The target is KHG/KDPG aldolase from Actinomycetes.

Target sequence: MPPAPAPSPDPLLTALRRHRLVAILRTRTEAPLLDVIRVLADAGVRIVEVTVPTPGSTGAIRTAAAELGPEVLVGAGTVTRAEEVTRTAEAGGRFIVCPHTDPALIGAARAAGLGSLPGAYTPTEALTAWRCSASAVKIFPASQLGPRYVADLAAPLPDLPVVPTGGVEVCDIAPYREAGATAVAVSSPLIGDALAGGSLAELHRRARRYVHAAEGAPV

Starting nanobody, numbered sequentially along the chain: QLQLVESGGGLVQPGGSLRLSCEASGFNVSDYSMYWYRQAPGKQRELVAFIIRSGIIDYADSVKGRFTISRDNAKNTVYLQMNSLRPEDTAIYYCVTRILTWDGTEDYWGKGTPVTVSS

A model of the two together, with the target as the first chain:
Amino acid sequence: MPPAPAPSPDPLLTALRRHRLVAILRTRTEAPLLDVIRVLADAGVRIVEVTVPTPGSTGAIRTAAAELGPEVLVGAGTVTRAEEVTRTAEAGGRFIVCPHTDPALIGAARAAGLGSLPGAYTPTEALTAWRCSASAVKIFPASQLGPRYVADLAAPLPDLPVVPTGGVEVCDIAPYREAGATAVAVSSPLIGDALAGGSLAELHRRARRYVHAAEGAPV
Amino acid sequence: QLQLVESGGGLVQPGGSLRLSCEASGFNVSDYSMYWYRQAPGKQRELVAFIIRSGIIDYADSVKGRFTISRDNAKNTVYLQMNSLRPEDTAIYYCVTRILTWDGTEDYWGKGTPVTVSS
Repeated sequence: MPPAPAPSPDPLLTALRRHRLVAILRTRTEAPLLDVIRVLADAGVRIVEVTVPTPGSTGAIRTAAAELGPEVLVGAGTVTRAEEVTRTAEAGGRFIVCPHTDPALIGAARAAGLGSLPGAYTPTEALTAWRCSASAVKIFPASQLGPRYVADLAAPLPDLPVVPTGGVEVCDIAPYREAGATAVAVSSPLIGDALAGGSLAELHRRARRYVHAAEGAPV
Repeated sequence: QLQLVESGGGLVQPGGSLRLSCEASGFNVSDYSMYWYRQAPGKQRELVAFIIRSGIIDYADSVKGRFTISRDNAKNTVYLQMNSLRPEDTAIYYCVTRILTWDGTEDYWGKGTPVTVSS
């Protein structure tokens, strides 16, 4: 059946609006990436980013995308080069995340059929990313900005979907939502020591808390 | 209709063993994540063990090394073997499955089976 003239919605933006939570896997050492992704998905996490510098990231993206898609979007983070966009697409990843706003990387992601989540610190960077047709804008590092910054940004740019990233804990989810954030992205407070061999049962319990908070349930 | 029926609970002395069973109907235990939770008197429910859809097994720290989760697909049953039982293991034990879809999650709980560990 041919698609309607209007294209399918951006899958990353649709998932961000629905699930409101991105889990970030970042480590410098060999880690049980797939087991962590599987437990996160079992707990209800639907959007997972694995950073490019993480050992084995491309292989983990490939296996997770094949095993868990389309129910779970898996993508690459800390993308700074066009070849990393290509590598992500070839692995079956669905999106890229950058620490910065680079129109060329946003364009490369779009050309490869991927969603994009470029990082921005200032309104100029955020609007630049949005005008390049990014899926949403990562507000990074959120630990330096906070929910008030998000609210102030939303006043002149109310249609801009934003994802605060960096230092976000479960208790921050409601304040960011009230400030107008589309979703949040979390790493260490959710992941804990699971990438260092820590308890997967504790990871599952934490992930359930974050998923519930992202869905609007009281923490 | 999804149903989970636990059995095998009872009174046991400290250091003893019990094997809990959870018979499922309406779905195959091999296709879904299976969990054991427990609730001690006056406490919140806590996760004890799981075997998730991918086959990953893990346990709460308080029971690791003493409890073993397993499943028998032919009998459509999940087990919790509990060894070296302690008074603090006294609780109602619940078998749970969780259905995860793009649209959300739905938890199905058994009725629970009581376990008492007492001298």

All structures here are computed models, and the binding outcomes drawn from them are predictions rather than measurements.

What does Leu100Asn, in the binder's CDR3, do to the starting design? The predicted effect is positive. Leu100 lies against target Asp42, whereas asparagine hydrogen-bonds to that residue's backbone. An amide probably suits this polar spot better than a hydrocarbon does. The variant becomes the working design, against which trials are judged until another replaces it.

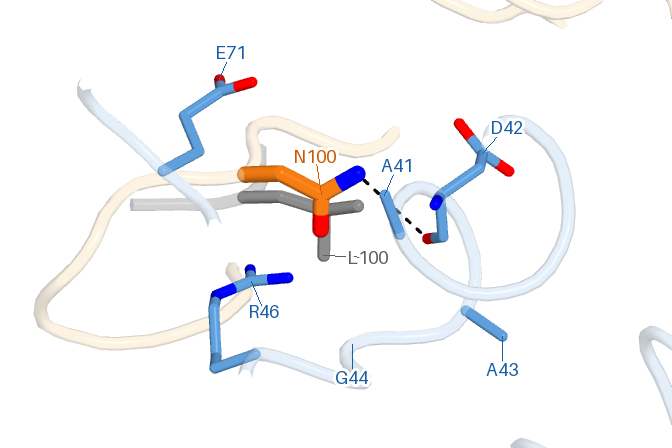
Leu100Asn is shown near target Asp42, Arg46 and Glu71, with the old side chain gray, the new one orange and target residues blue. Throughout, dashed lines are the polar contacts of just the one model drawn; the text follows the consensus of the predictions, so the two can differ.

How does Phe50Gly, in CDR2, fare? It comes out far behind in the prediction. The ring of Phe50 rests on target Leu200, Ala201 and His204, and without it the binder cannot be placed reliably. Glycine presumably leaves this helical patch uncovered.

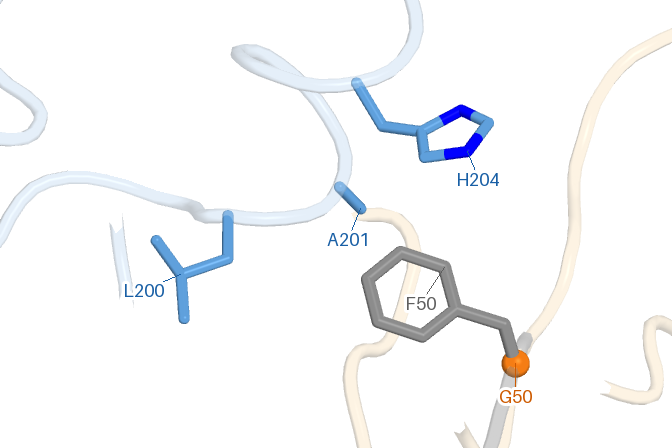
Phe50Gly is laid onto the earlier design's pose beside target Leu200, Ala201 and His204.

What follows from Gly104Ser/Thr105Asn in CDR3? The pair is predicted to improve binding. Neither glycine nor serine at 104 holds a steady contact in this trial. Thr105 only grazes target Gly44 and Arg208, while Asn105 hydrogen-bonds to target Arg46 and Glu215. Those bonds may explain the gain, although neither substitution is tested alone. Both enter the working design.

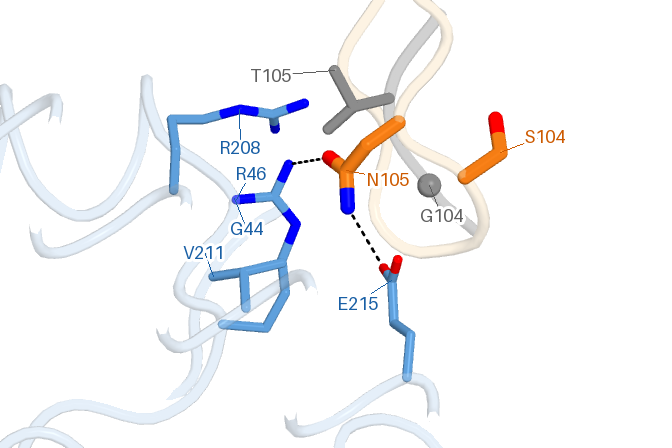
Gly104Ser/Thr105Asn is shown with target Gly44, Arg46, Arg208 and Glu215.

What happens with Ser54Trp/Arg98Trp, in CDR2 and CDR3? The predicted effect is strongly negative. Trp54 keeps serine's contact with target Arg38 and adds Leu68, while Trp98 stays against target Arg208 without arginine's like charge. Elsewhere, binder Asp58 gains a hydrogen bond to target Ser199, but binder Thr101 loses its backbone bond to target Arg46. The bulky rings may displace CDR3.

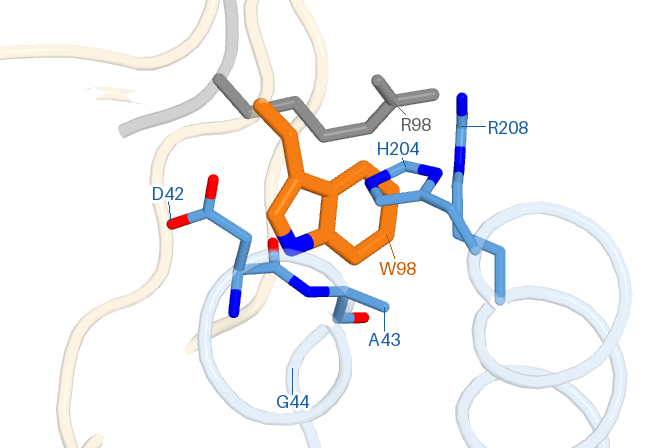
Arg98Trp is shown with target Asp42, His204 and Arg208.

How does Ile52Leu/Asp107Leu compare with the working design? It is predicted to impair binding severely. In CDR2, Ile52 touches target Arg38, Val39 and Asp42, and leucine keeps only the latter two. In CDR3, Leu107 gives up aspartate's salt bridge to target Arg208, and Asn105 loses its hydrogen bond to target Arg46. Altered shape, lost charge or both could be responsible.

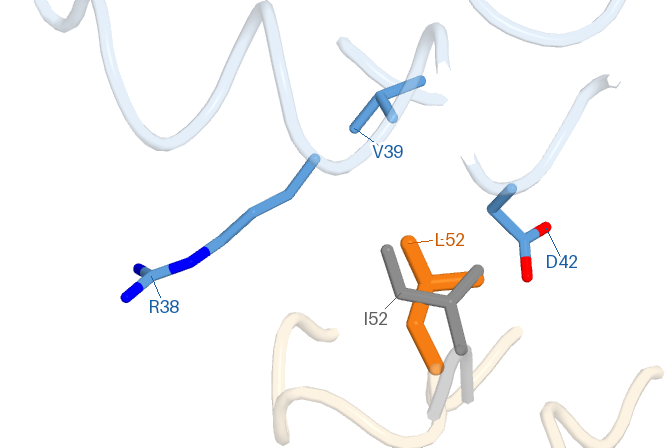
Ile52Leu is shown with target Arg38, Val39 and Asp42.

What is the effect of Ser54Ala/Asp107Tyr? It is predicted to be highly damaging. Ala54 still meets target Arg38, but Tyr107 trades the salt bridge for glancing contact with target His204 and Arg208. Binder Arg98 stops resting on Arg208, bonds to the backbone of target Asp42 and approaches the like-charged target Arg46. Binder Trp102 loses its hold on target His19 and Leu73, suggesting a disturbance that spreads through CDR3.

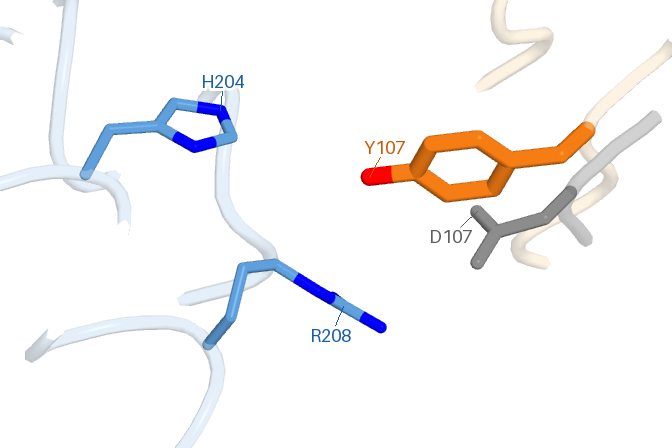
Asp107Tyr is shown with target His204 and Arg208.

Where does Phe50Ile/Arg98Tyr land? Far behind the working design, in the prediction. Phe50 ordinarily covers target Leu200, Ala201 and His204, and Arg98 lies along target Arg208. The variant yields no dependable complex, so its contacts are unknown. Changing two residues that face the same helix may loosen the grip on it.

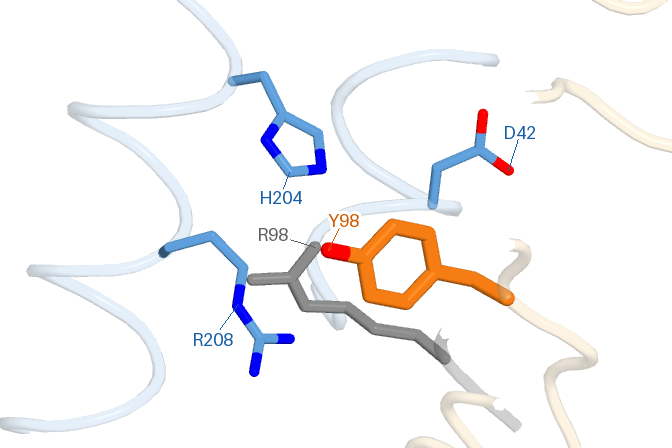
Arg98Tyr is shown with target Asp42, His204 and Arg208.

What does Ser33Lys, in CDR1, do? Binding is predicted to be greatly impaired. Ser33 hydrogen-bonds to target Asp42, and with lysine the binder finds no convincing placement. Although a positive charge might seem to complement aspartate, the site probably has room only for a short side chain.

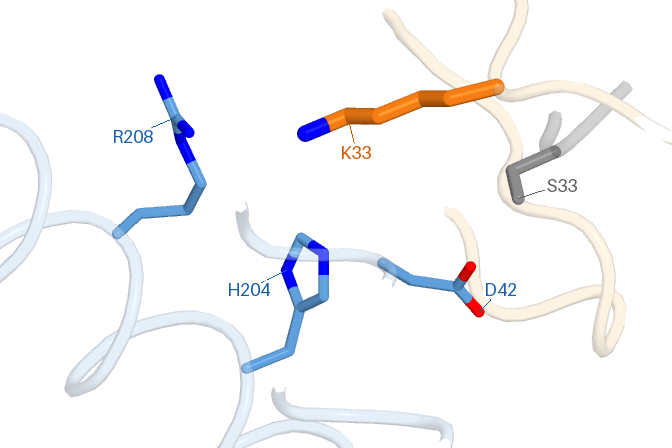
Ser33Lys is shown with target Asp42, His204 and Arg208.

How does the design respond to Tyr35Trp/Thr101Arg? The predicted effect is sharply negative. Tyr35 in CDR1 hydrogen-bonds to target Asp42 and His204 and leans on the histidine, while the backbone of Thr101 in CDR3 bonds to target Arg46. The variant's position on the target is uncertain. Tryptophan is larger and lacks tyrosine's hydroxyl, and the new arginine may repel Arg46, so either could contribute.

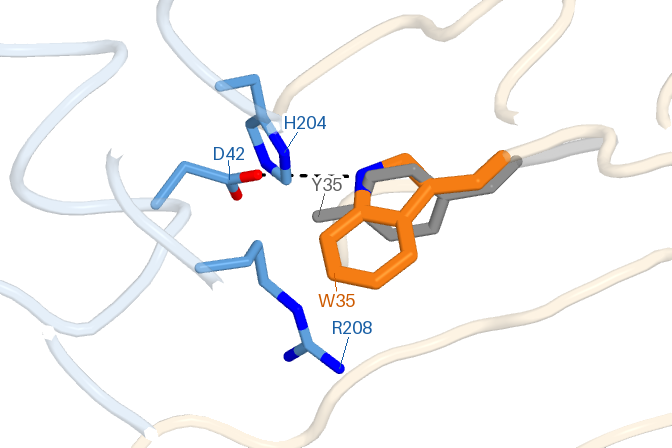
Tyr35Trp is shown with target Asp42, His204 and Arg208.

What comes of Asp58Ile/Asp103Tyr, in CDR2 and CDR3? This pair is predicted to be very damaging. Ile58 still touches target Leu200 and Ala201 but cannot accept their backbone hydrogen bonds as aspartate does. Tyr103 contacts target Arg18 and bonds to it through the backbone, but the salt bridge is gone. Binder Tyr35, Leu47 and Phe50 also lose packing against target His204, Ala201 and Leu200, respectively. Mere contact seems a poor replacement for these polar interactions.

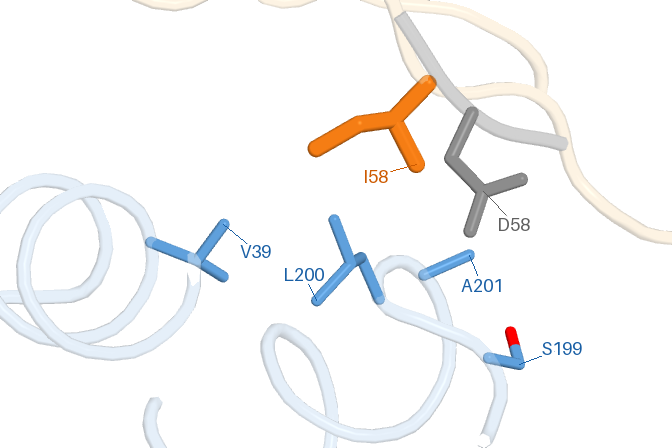
Asp58Ile is shown with target Ser199, Leu200 and Ala201.

What does Ile99Glu/Asn100Ser do in CDR3? It comes out ahead in the prediction. Position 99 has no steady target contact before or after. Ser100 exchanges asparagine's bond to the backbone of target Asp42 for hydrogen bonds to target Arg46 and Glu71. The small hydroxyl may fit well between these charged groups, though an indirect contribution from Glu99 remains possible. The working design takes both substitutions.

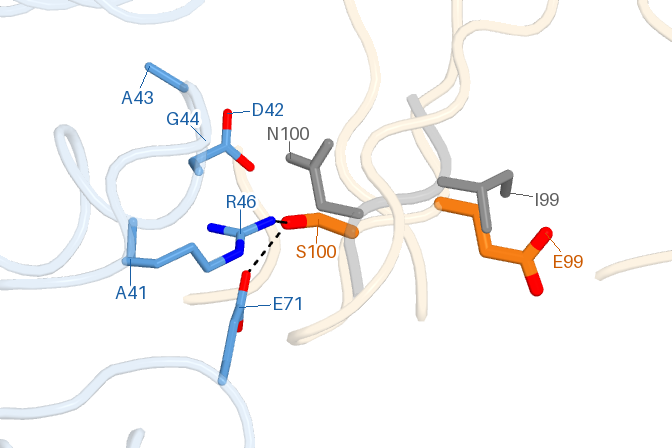
Ile99Glu/Asn100Ser is shown with target Asp42, Arg46 and Glu71.

How does Arg98Gln fare in this background? It is predicted to impair binding. Arg98 lies against the like-charged target Arg208, but here it also forms a salt bridge with target Asp42. Glutamine only brushes both. The bridge and the packing apparently outweigh any repulsion.

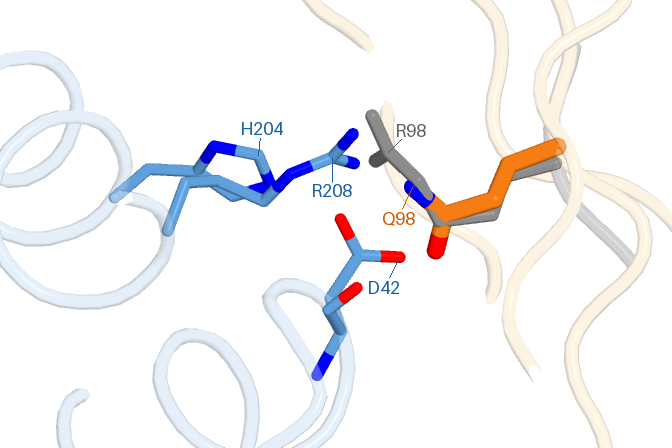
Arg98Gln is shown with target Asp42, His204 and Arg208.

What about Thr101Asn/Asn105Leu? The variant comes out behind in the prediction. Asn101 loses threonine's backbone bond to target Arg46 and only skims Arg46 and Glu71, while binder Trp102 slips off target Val72. In the current working design, Asn105 makes only faint contact with target residues 42 to 44, Arg46 and Arg208, as does leucine. A less well seated loop is plausible, but the two effects cannot be separated.

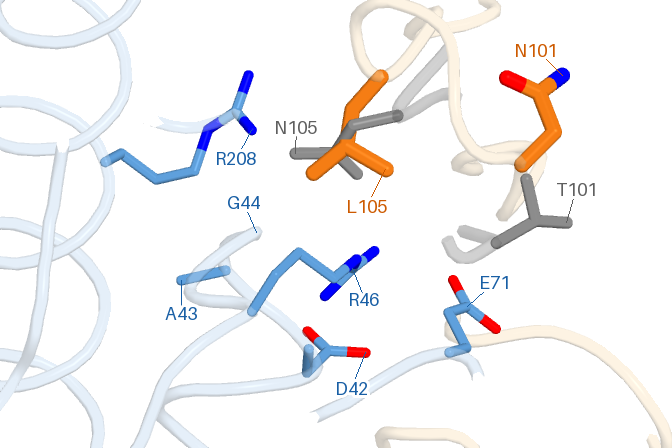
Thr101Asn/Asn105Leu is shown with target Asp42, Arg46, Glu71 and Arg208.

What is the result of Ile52Arg? Its predicted effect is heavily negative. Isoleucine fits against target Arg38, Val39 and Asp42, whereas the arginine variant has no well-defined binding mode. A long cation could crowd this patch and repel Arg38, despite the nearby aspartate.

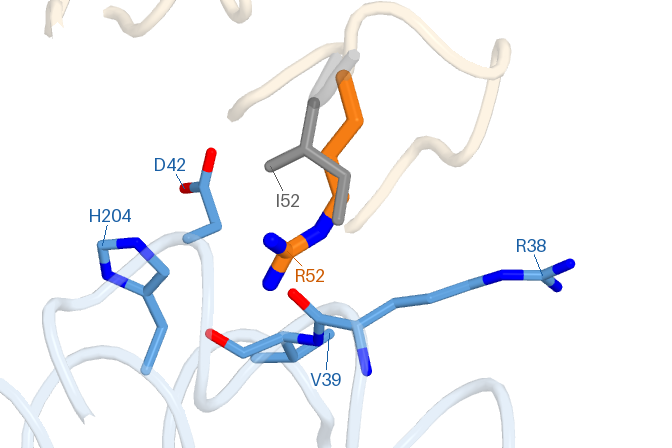
Ile52Arg is laid onto the earlier design's pose beside target Arg38, Val39 and Asp42.

How does Phe50Arg compare? It is predicted to be severely damaging. No trustworthy complex emerges once the ring covering target Leu200, Ala201 and His204 is replaced. Since glycine and arginine both fare so poorly, the patch seems to call for a broad nonpolar face, which side-chain length alone does not supply.

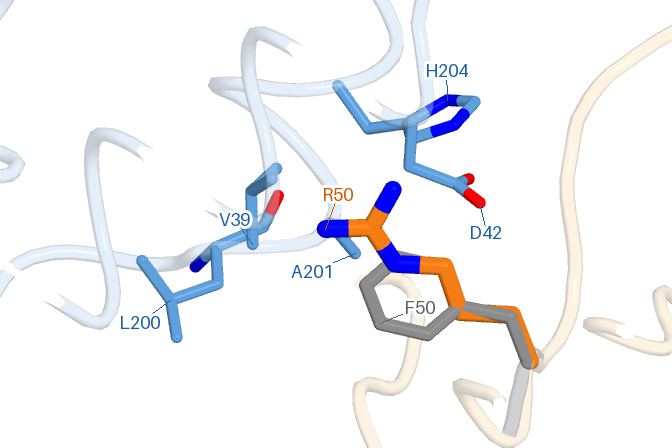
Phe50Arg is laid onto the earlier design's pose beside target Leu200, Ala201 and His204.

What happens with Ser33Glu/Ser54Ala? The prediction puts it far behind. Ser33 bonds to target Asp42 and Ser54 touches target Arg38, but the variant is too uncertainly placed to reveal new contacts. Glutamate would bring bulk and negative charge next to Asp42. Crowding would agree with the lysine trial, although Ala54 may share the blame.

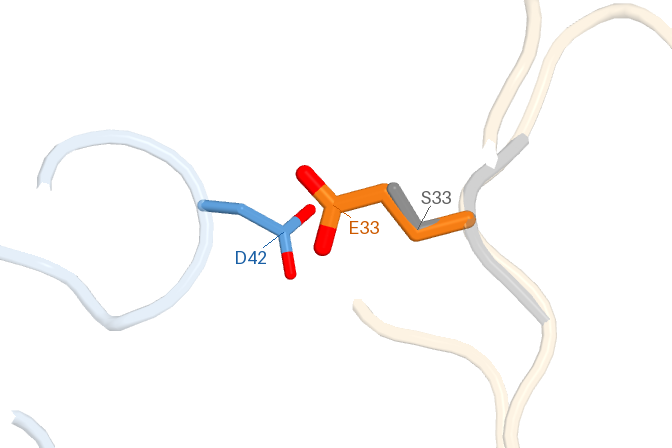
Ser33Glu is laid onto the earlier design's pose beside target Asp42.

What does Ser54Arg/Asp107Tyr do? It is predicted to impair binding greatly. Arg54 keeps contact with target Arg38, reaches Leu68, and forms a salt bridge with Glu67 and a hydrogen bond to its backbone. Tyr107 rests on target Arg208 without the salt bridge. Binder Arg98 shifts from target Arg208 toward Asp42 and the like-charged Arg46, and binder Trp102 loses target Val72. The CDR3 losses may outweigh the added CDR2 contacts.

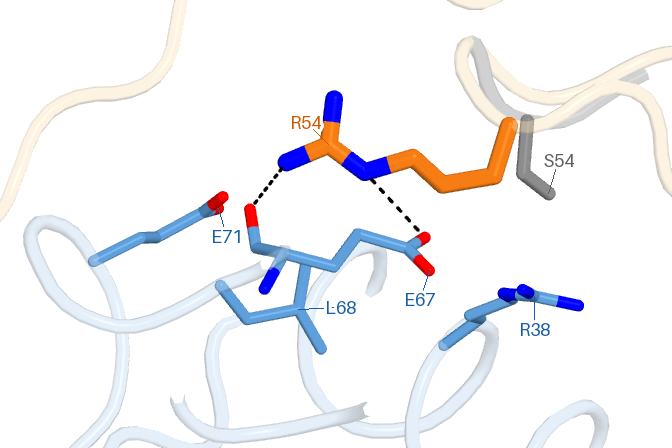
Ser54Arg is shown with target Arg38, Glu67 and Leu68.

The best design of the series carries Ile99Glu/Leu100Ser/Gly104Ser/Thr105Asn relative to the start, and it comes out far ahead of the start in the prediction, with a confidently modeled interface.

Its sequence is: QLQLVESGGGLVQPGGSLRLSCEASGFNVSDYSMYWYRQAPGKQRELVAFIIRSGIIDYADSVKGRFTISRDNAKNTVYLQMNSLRPEDTAIYYCVTRESTWDSNEDYWGKGTPVTVSS

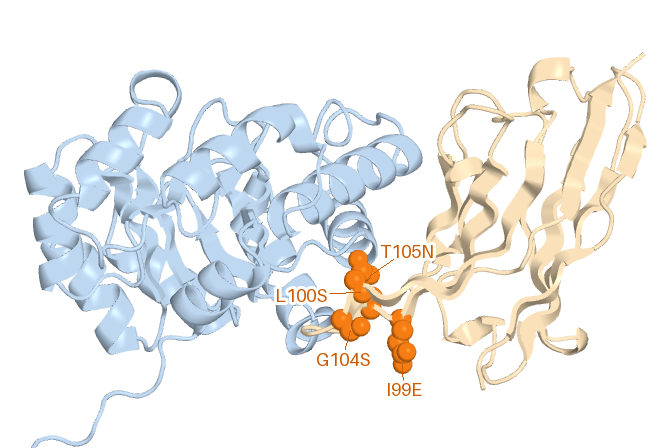
The whole final complex shows the target in pale blue and the binder in pale orange, with side chains that differ from the start as orange spheres.

Against this target, the predictions favor a close fit to the helices bearing Asp42 and His204. On the binder, that means a small hydroxyl at 33 and tyrosine at 35 to bond with target Asp42, phenylalanine at 50 over target Leu200, Ala201 and His204, isoleucines at 52 and 56 against target Arg38 and Val39, and aspartate at 58 to accept backbone hydrogen bonds.

In CDR3, they favor mostly polar partners: Arg98 for target Asp42, Ser100 for target Arg46 and Glu71, Asp103 for target Arg18 and Asp107 for target Arg208. The binder's backbone at 101 and 104 holds target Arg46, while its Trp102 spreads over the target surface around His19 and Leu73.

The predictions argue against long charged side chains at binder positions 33 and 52, loss of the ring at 50 and replacement of Arg98. They also disfavor removing the aspartates at 58, 103 and 107, though that evidence comes only from paired substitutions. New contacts at the edge of the site are not expected to pay if these interactions are lost along the way.